The target is a 4Fe-4S dicluster domain-containing protein from the Terrabacteria group.

Target sequence: MYYVTVDIDLCEACGDCVATCPNDAFVMSETDGKEHAEFVGDDDCIGCESCVAVCPTGALTLVEM

Starting minibinder sequence: SSPKEIKADLKKKVKPVKDEIFDAFEKEDAQKVTDIVLDVAGTPKHAIIASAITAAEFAEIDPEKARKVNKEVVAKLVELG

Predicted complex (target, then binder):
């Protein structure tokens, strides 16, 4: 089982991870007025790391459970 | 175009070459997968999406190989674009 963590402080809200994920595991969300990606695909992530690779700031980390 | 529309379009574009992409995944030929998805998608950014789509489909056959090859393909495409 895989999931992705998002470091909100590093996230630029570019939306590349949303566009890249084949299983729609991300949405754009807002915390304290700051837009960021949010991982919502806890049952759908296949661990491909495409989202990690496209993130310009390294805000995303793949975690295997 | 929305992310969902882009993905739906790319799913249609990879369908005719799916057997060729799967053969390249089986052989762990990341360069071949890269060449095919670039040709189909037109840009490195869209090719990354196409690669992820096909990796998700190939994961039904061999999830570890899908991850390994896709990681190499995406790294090549990020460098290009």
């Amino acid at each position: 089982m895989y999931y992705v963590t998002v470091d909100i402080d590093l996230c630029e809200a570019c939306g590349d991870c949303v566009a890249t994920c084949p299983n729609d595991a991300f949405v754009m969300s807002e915390t304290d007025g700051k837009e960021h990606a949010e991982f919502v695909g806890d049952d759908d992530c296949i661990g491909c790391e495409s989202c990690v690779a496209v993130c310009p700031t390294g805000a995303l980390t793949l975690v295997e459970m | 175009s929305s992310p969902k529309e882009i993905k739906a379009d790319l799913k249609k574009k990879v369908k005719p070459v799916k057997d060729e992409i799967f053969d390249a995944f089986e052989k762990e030929d990341a360069q071949k997968v890269t060449d095919i998805v670039l040709d189909v998608a037109g840009t490195p950014k869209h090719a990354i999406i196409a690669s992820a789509i096909t990796a998700a489909e190939f994961a039904e056959i061999d999830p570890e190989k899908a991850r390994k090859v896709n990681k190499e393909v995406v790294a090549k495409l990020v460098e290009l674009g």

All structures and outcomes here are computer predictions, with nothing measured in a lab.

What does the mutation T34K do in the binder's third helix?

Prediction: The design ranks about the same. Neither threonine nor lysine makes steady contact with the target, which probably explains why. The starting sequence remains the working design.

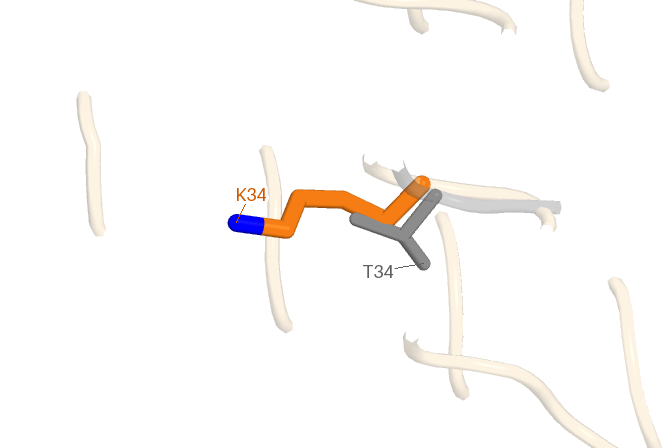
T34K, with the old side chain gray and the new one orange; target residues, blue in close-ups, are too distant to appear here. Throughout, dashed lines are the polar contacts of just the one model drawn; the text goes by what most predictions agree on, which may be fewer bonds.

What happens when I48E and I53A are made together in the binder's helix 4?

Prediction: Predicted affinity decreases, and the pair is dropped. Binder I48 had rested against target V54, while I53 only grazed target P22; the mutant cannot be placed reliably. A charge beside valine may be unfavorable, but this round cannot separate the two mutations.

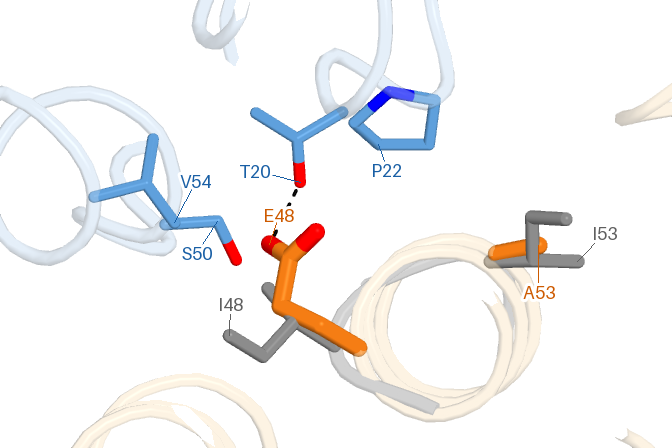
I48E and I53A, with target T20, P22, S50 and V54.

How does the binder fare with K7R in helix 1 and K71R in helix 5?

Prediction: It ranks far better and becomes the working design. R7 keeps the lysine's salt bridge to target D24 and hydrogen bonds to the backbone of V18 and C21, adding one to A19. R71 retains the salt bridge to target E49, packs against it and gains a bond to the G47 backbone. Arginine's extra hydrogen-bond donors plausibly suit these backbone oxygens, though neither mutation can be credited alone.

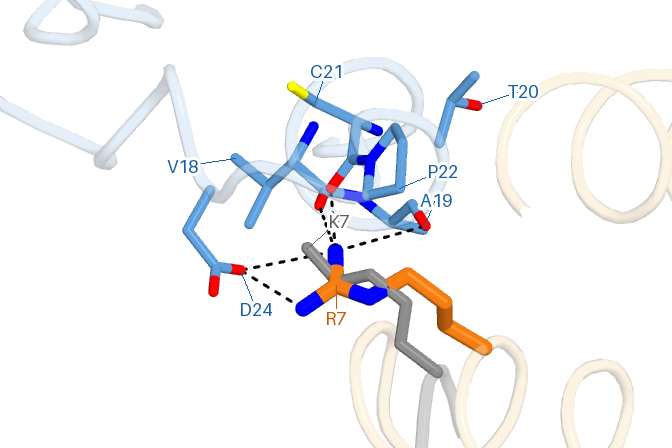
K7R, with target V18, A19, C21 and D24.

What follows from pairing I49L with R67Y in the binder?

Prediction: The pair is expected to hurt greatly and is discarded. Binder I49 had touched target T20, while R67, in helix 5, hydrogen-bonded to target Y2 and the I46 backbone. No dependable arrangement emerges afterward, and either mutation could be responsible.

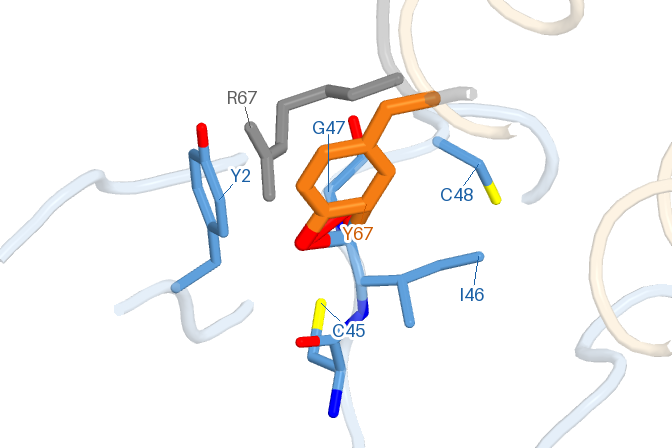
R67Y, with target Y2, I46, G47 and C48.

What if the binder takes P3E in helix 1 and K45R in helix 4?

Prediction: Predicted affinity decreases sharply, so neither is kept. Binder P3 had leaned on target A19, and K45 formed a salt bridge with target D16. Arginine could in principle preserve that bridge, but the new complex is too uncertain to reveal the cause.

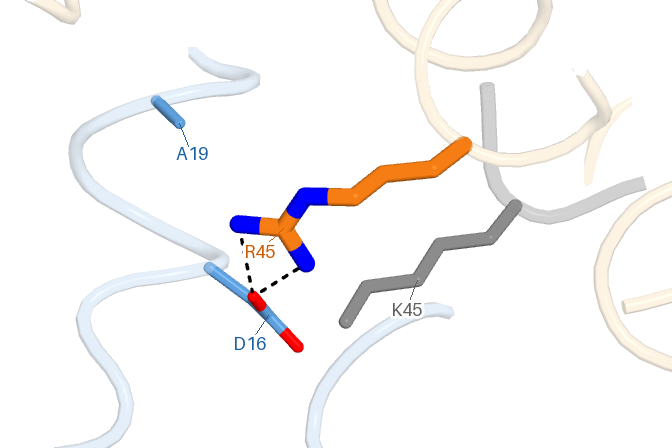
K45R, with target D16 and A19.

How does R67I alone affect the binder?

Prediction: It ranks worse, and arginine stays. Isoleucine lies against target Y2, I46 and G47 but cannot make arginine's hydrogen bonds to Y2 and the I46 backbone. Nonpolar contact seems an incomplete substitute for them.

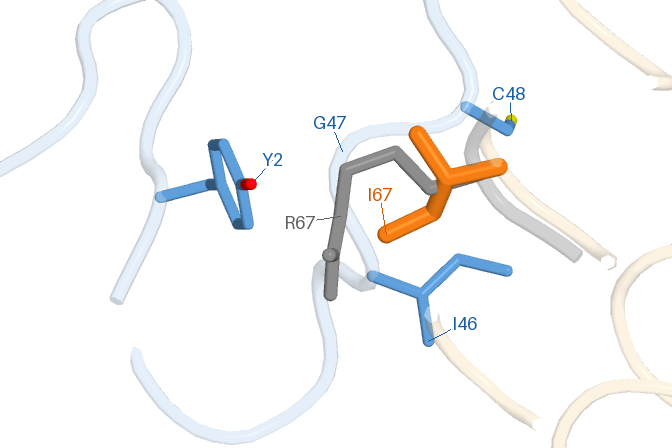
R67I, with target Y2, I46 and G47.

What comes of I48L in the binder's helix 4?

Prediction: The design ranks far worse and is set aside. Binder I48 had fitted against target S50 and V54, whereas the leucine version finds no convincing placement. The two side chains are equal in size and both hydrophobic, so the position of the branch may matter.

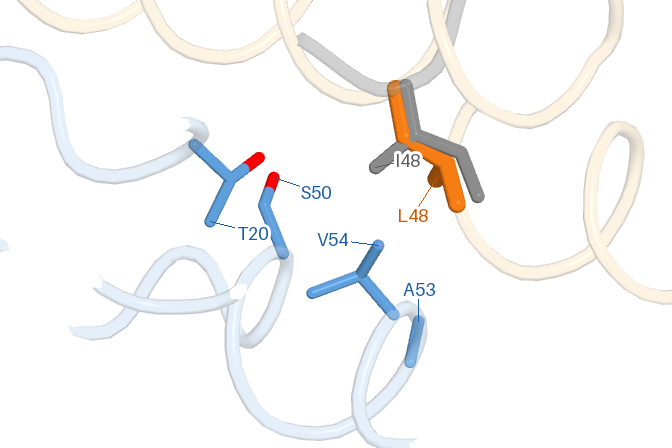
I48L, with target T20, S50, A53 and V54.

And A52V, one turn along the same binder helix?

Prediction: A large decrease in predicted affinity follows, so alanine is retained. Binder A52 sits against target P22, and with valine the docking becomes uncertain. There may be no room for two more methyl groups beside the proline ring.

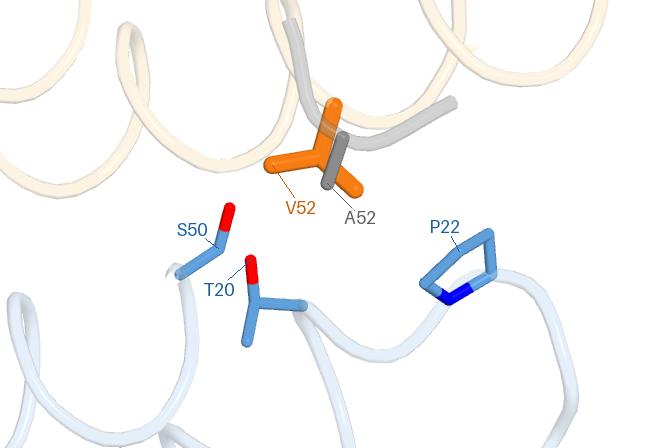
A52V, with target T20, P22 and S50.

What do R67L and R71S do together in the binder's helix 5?

Prediction: They are expected to hurt badly and are not carried forward. The arginines had hydrogen-bonded to target Y2, I46 and G47 and paired with E49; the mutant has no trustworthy placement. Leucine cannot supply such side-chain bonds and serine is short and uncharged, so both may contribute.

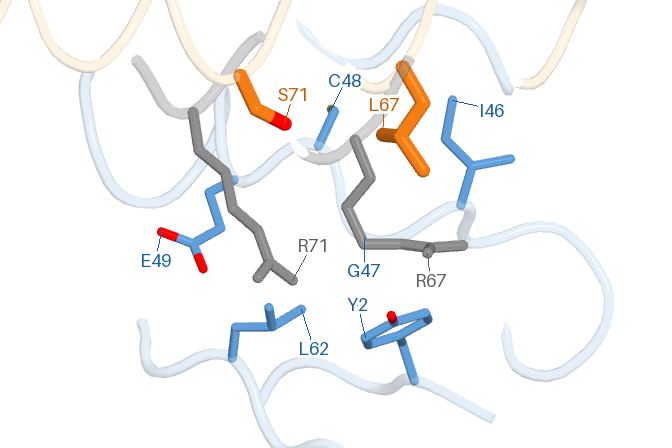
R67L and R71S, with target Y2, I46, G47 and E49.

Where does A56H, in helix 4, leave the binder?

Prediction: Predicted affinity increases greatly, and A56H joins the working design. Alanine touched only target P22. Histidine keeps that contact, reaches target I46 and hydrogen-bonds to N23, although binder A59 loses its own contact with I46. The ring appears to fill available space while offering a polar partner to the target loop.

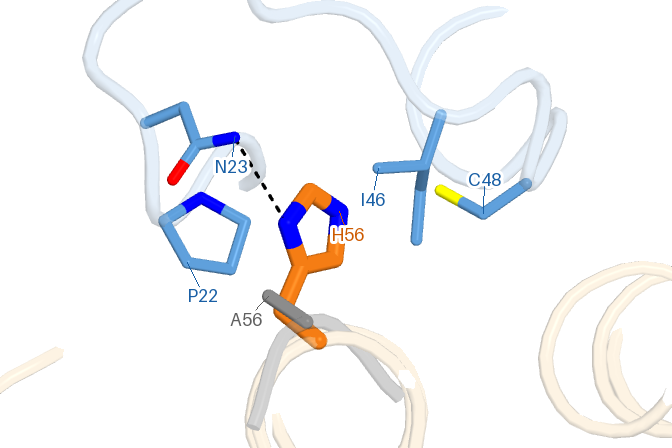
A56H, with target P22, N23, I46 and C48.

What is the effect of P63E in the binder's helix 5?

Prediction: The design ranks better, and the mutation is kept. Proline had no steady target contact, whereas glutamate rests against target I46; binder I49 also gains contact with target A19. No salt bridge appears, so the benefit may come from packing or from freeing the backbone of proline's constraint.

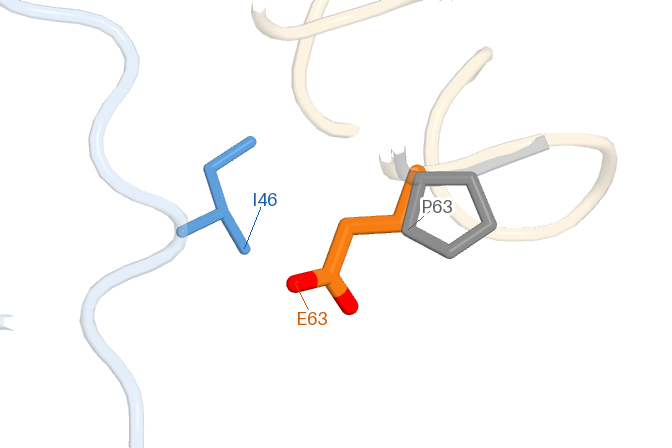
P63E, with target I46.

How does the binder respond to R67K?

Prediction: Predicted affinity is essentially unchanged, and the working design keeps arginine. Lysine still hydrogen-bonds to target Y2 and touches Y2 and G47, but loses the bond to the I46 backbone. That bond seems dispensable when a long, positive side chain still reaches Y2.

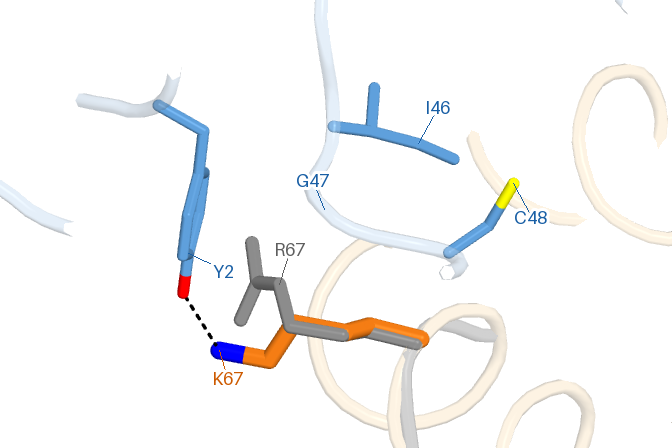
R67K, with target Y2, I46 and G47.

What about R67W at the same binder position?

Prediction: This round ranks far worse, and the mutation is dropped. Tryptophan gives up arginine's hydrogen bonds and lies against target P22, I46 and C48. Binder R7 also loses its bond to target V18 and its packing with C21 and P22, suggesting that the bulky ring disturbs the wider fit.

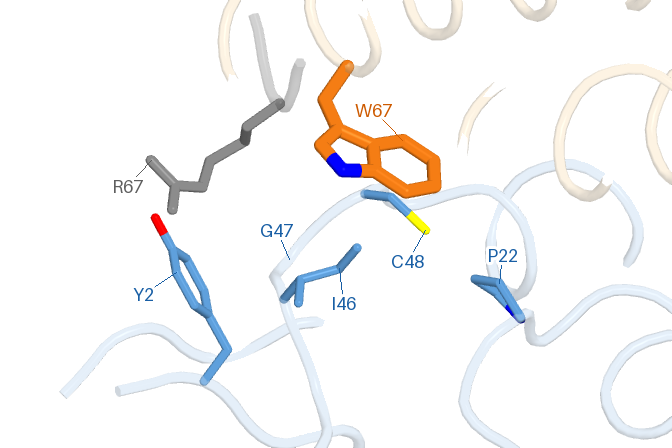
R67W, with target Y2, P22, I46 and C48.

What happens when the binder carries both R7I and R71E?

Prediction: Predicted affinity decreases steeply, so both arginines stay. They had bonded to the target backbone and formed salt bridges with target D24 and E49; without them, the complex cannot be modelled with confidence. Isoleucine lacks a polar group and glutamate may repel E49, but their separate costs are unknown.

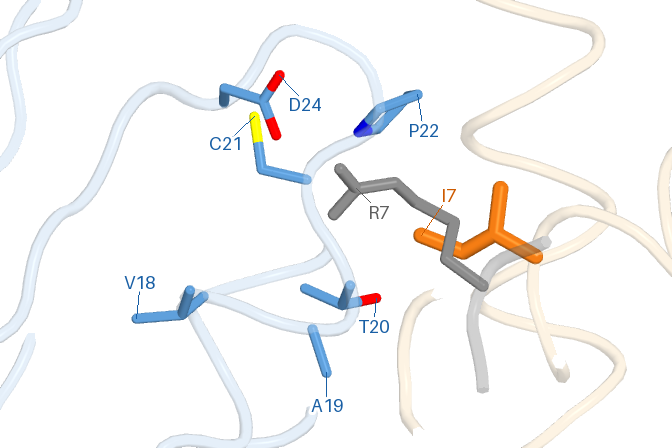
R7I, with target V18, A19, C21 and D24.

What does K4Y do in the binder's helix 1?

Prediction: The ranking holds roughly level, and the working design is unchanged. Lysine's salt bridge to target D24 gives way to tyrosine's contact with target V18. The trade may be even, or the bridge may matter little because binder R7 also pairs with D24.

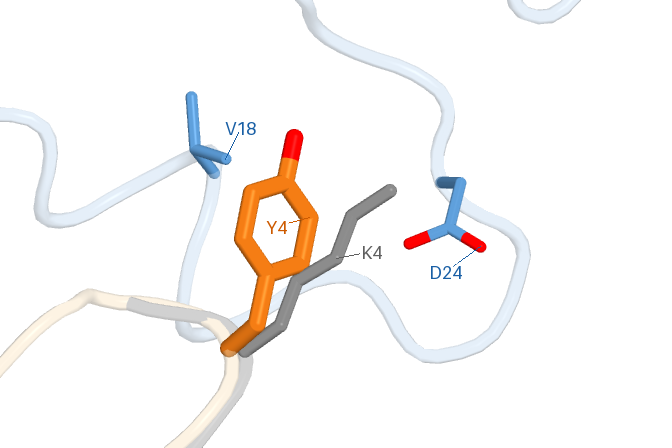
K4Y, with target V18 and D24.

How does N70Q play out in the binder's helix 5?

Prediction: It is expected neither to help nor to hurt, and asparagine stays. Glutamine keeps the hydrogen bond to target S50 and the packing with C48, but loses the bond to the C48 backbone. A new contact between binder R71 and target C48 may compensate.

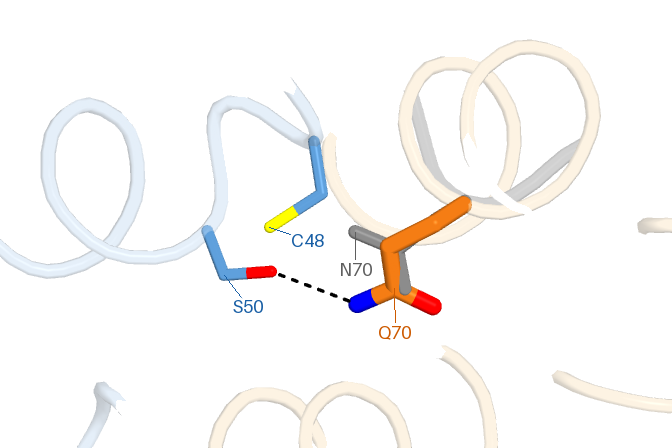
N70Q, with target C48 and S50.

What results from combining P3M and K4E in the binder's helix 1?

Prediction: The pair ranks worse and is not adopted. Methionine touches target D16 and A19, where proline touched V18 and A19. Glutamate meets target A19 and gives up lysine's salt bridge to D24. Binder R7 also loses its bond to target V18 and its packing with C21 and P22. The helix may have shifted, though neither mutation can be singled out.

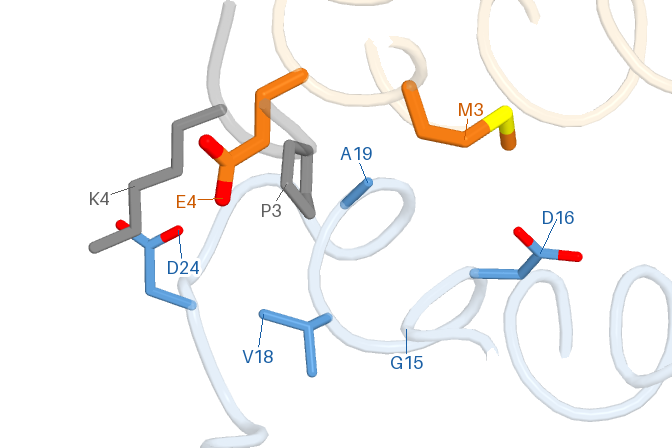
P3M and K4E, with target D16, V18, A19 and D24.

The best design overall carries K7R, A56H, P63E and K71R. It ranks far better than the start, and its interface is predicted with confidence.

Final sequence: SSPKEIRADLKKKVKPVKDEIFDAFEKEDAQKVTDIVLDVAGTPKHAIIASAITAHEFAEIDEEKARKVNREVVAKLVELG

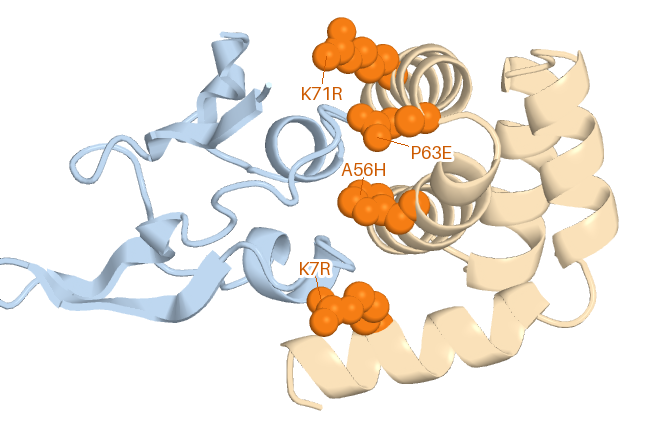
The final complex, with the target pale blue, the binder pale orange and the side chains that differ from the start as orange spheres.

Against this target, the predictions favor long, positive hydrogen-bond donors around a closely fitted nonpolar patch. Arginines at binder positions 7 and 71, favored as a pair, reach target D24 and E49 and the nearby backbone. Binder position 67 suits arginine or lysine, either of which bonds to target Y2.

In the binder's helix 4, the preferred residues are isoleucine at 48 against target S50, A53 and V54, a small alanine at 52 against target P22, and histidine at 56 reaching target P22, N23 and I46. Glutamate at binder position 63 adds contact with target I46. There is some freedom at binder position 4, which accepts tyrosine, and at 70, which accepts glutamine.

The predictions argue against nonpolar or aromatic residues at binder position 67, reshaping I48, enlarging A52, and removing the arginines at 7 and 71 together. Both paired mutations that replace binder P3 also rank lower, so that proline is safest left in place.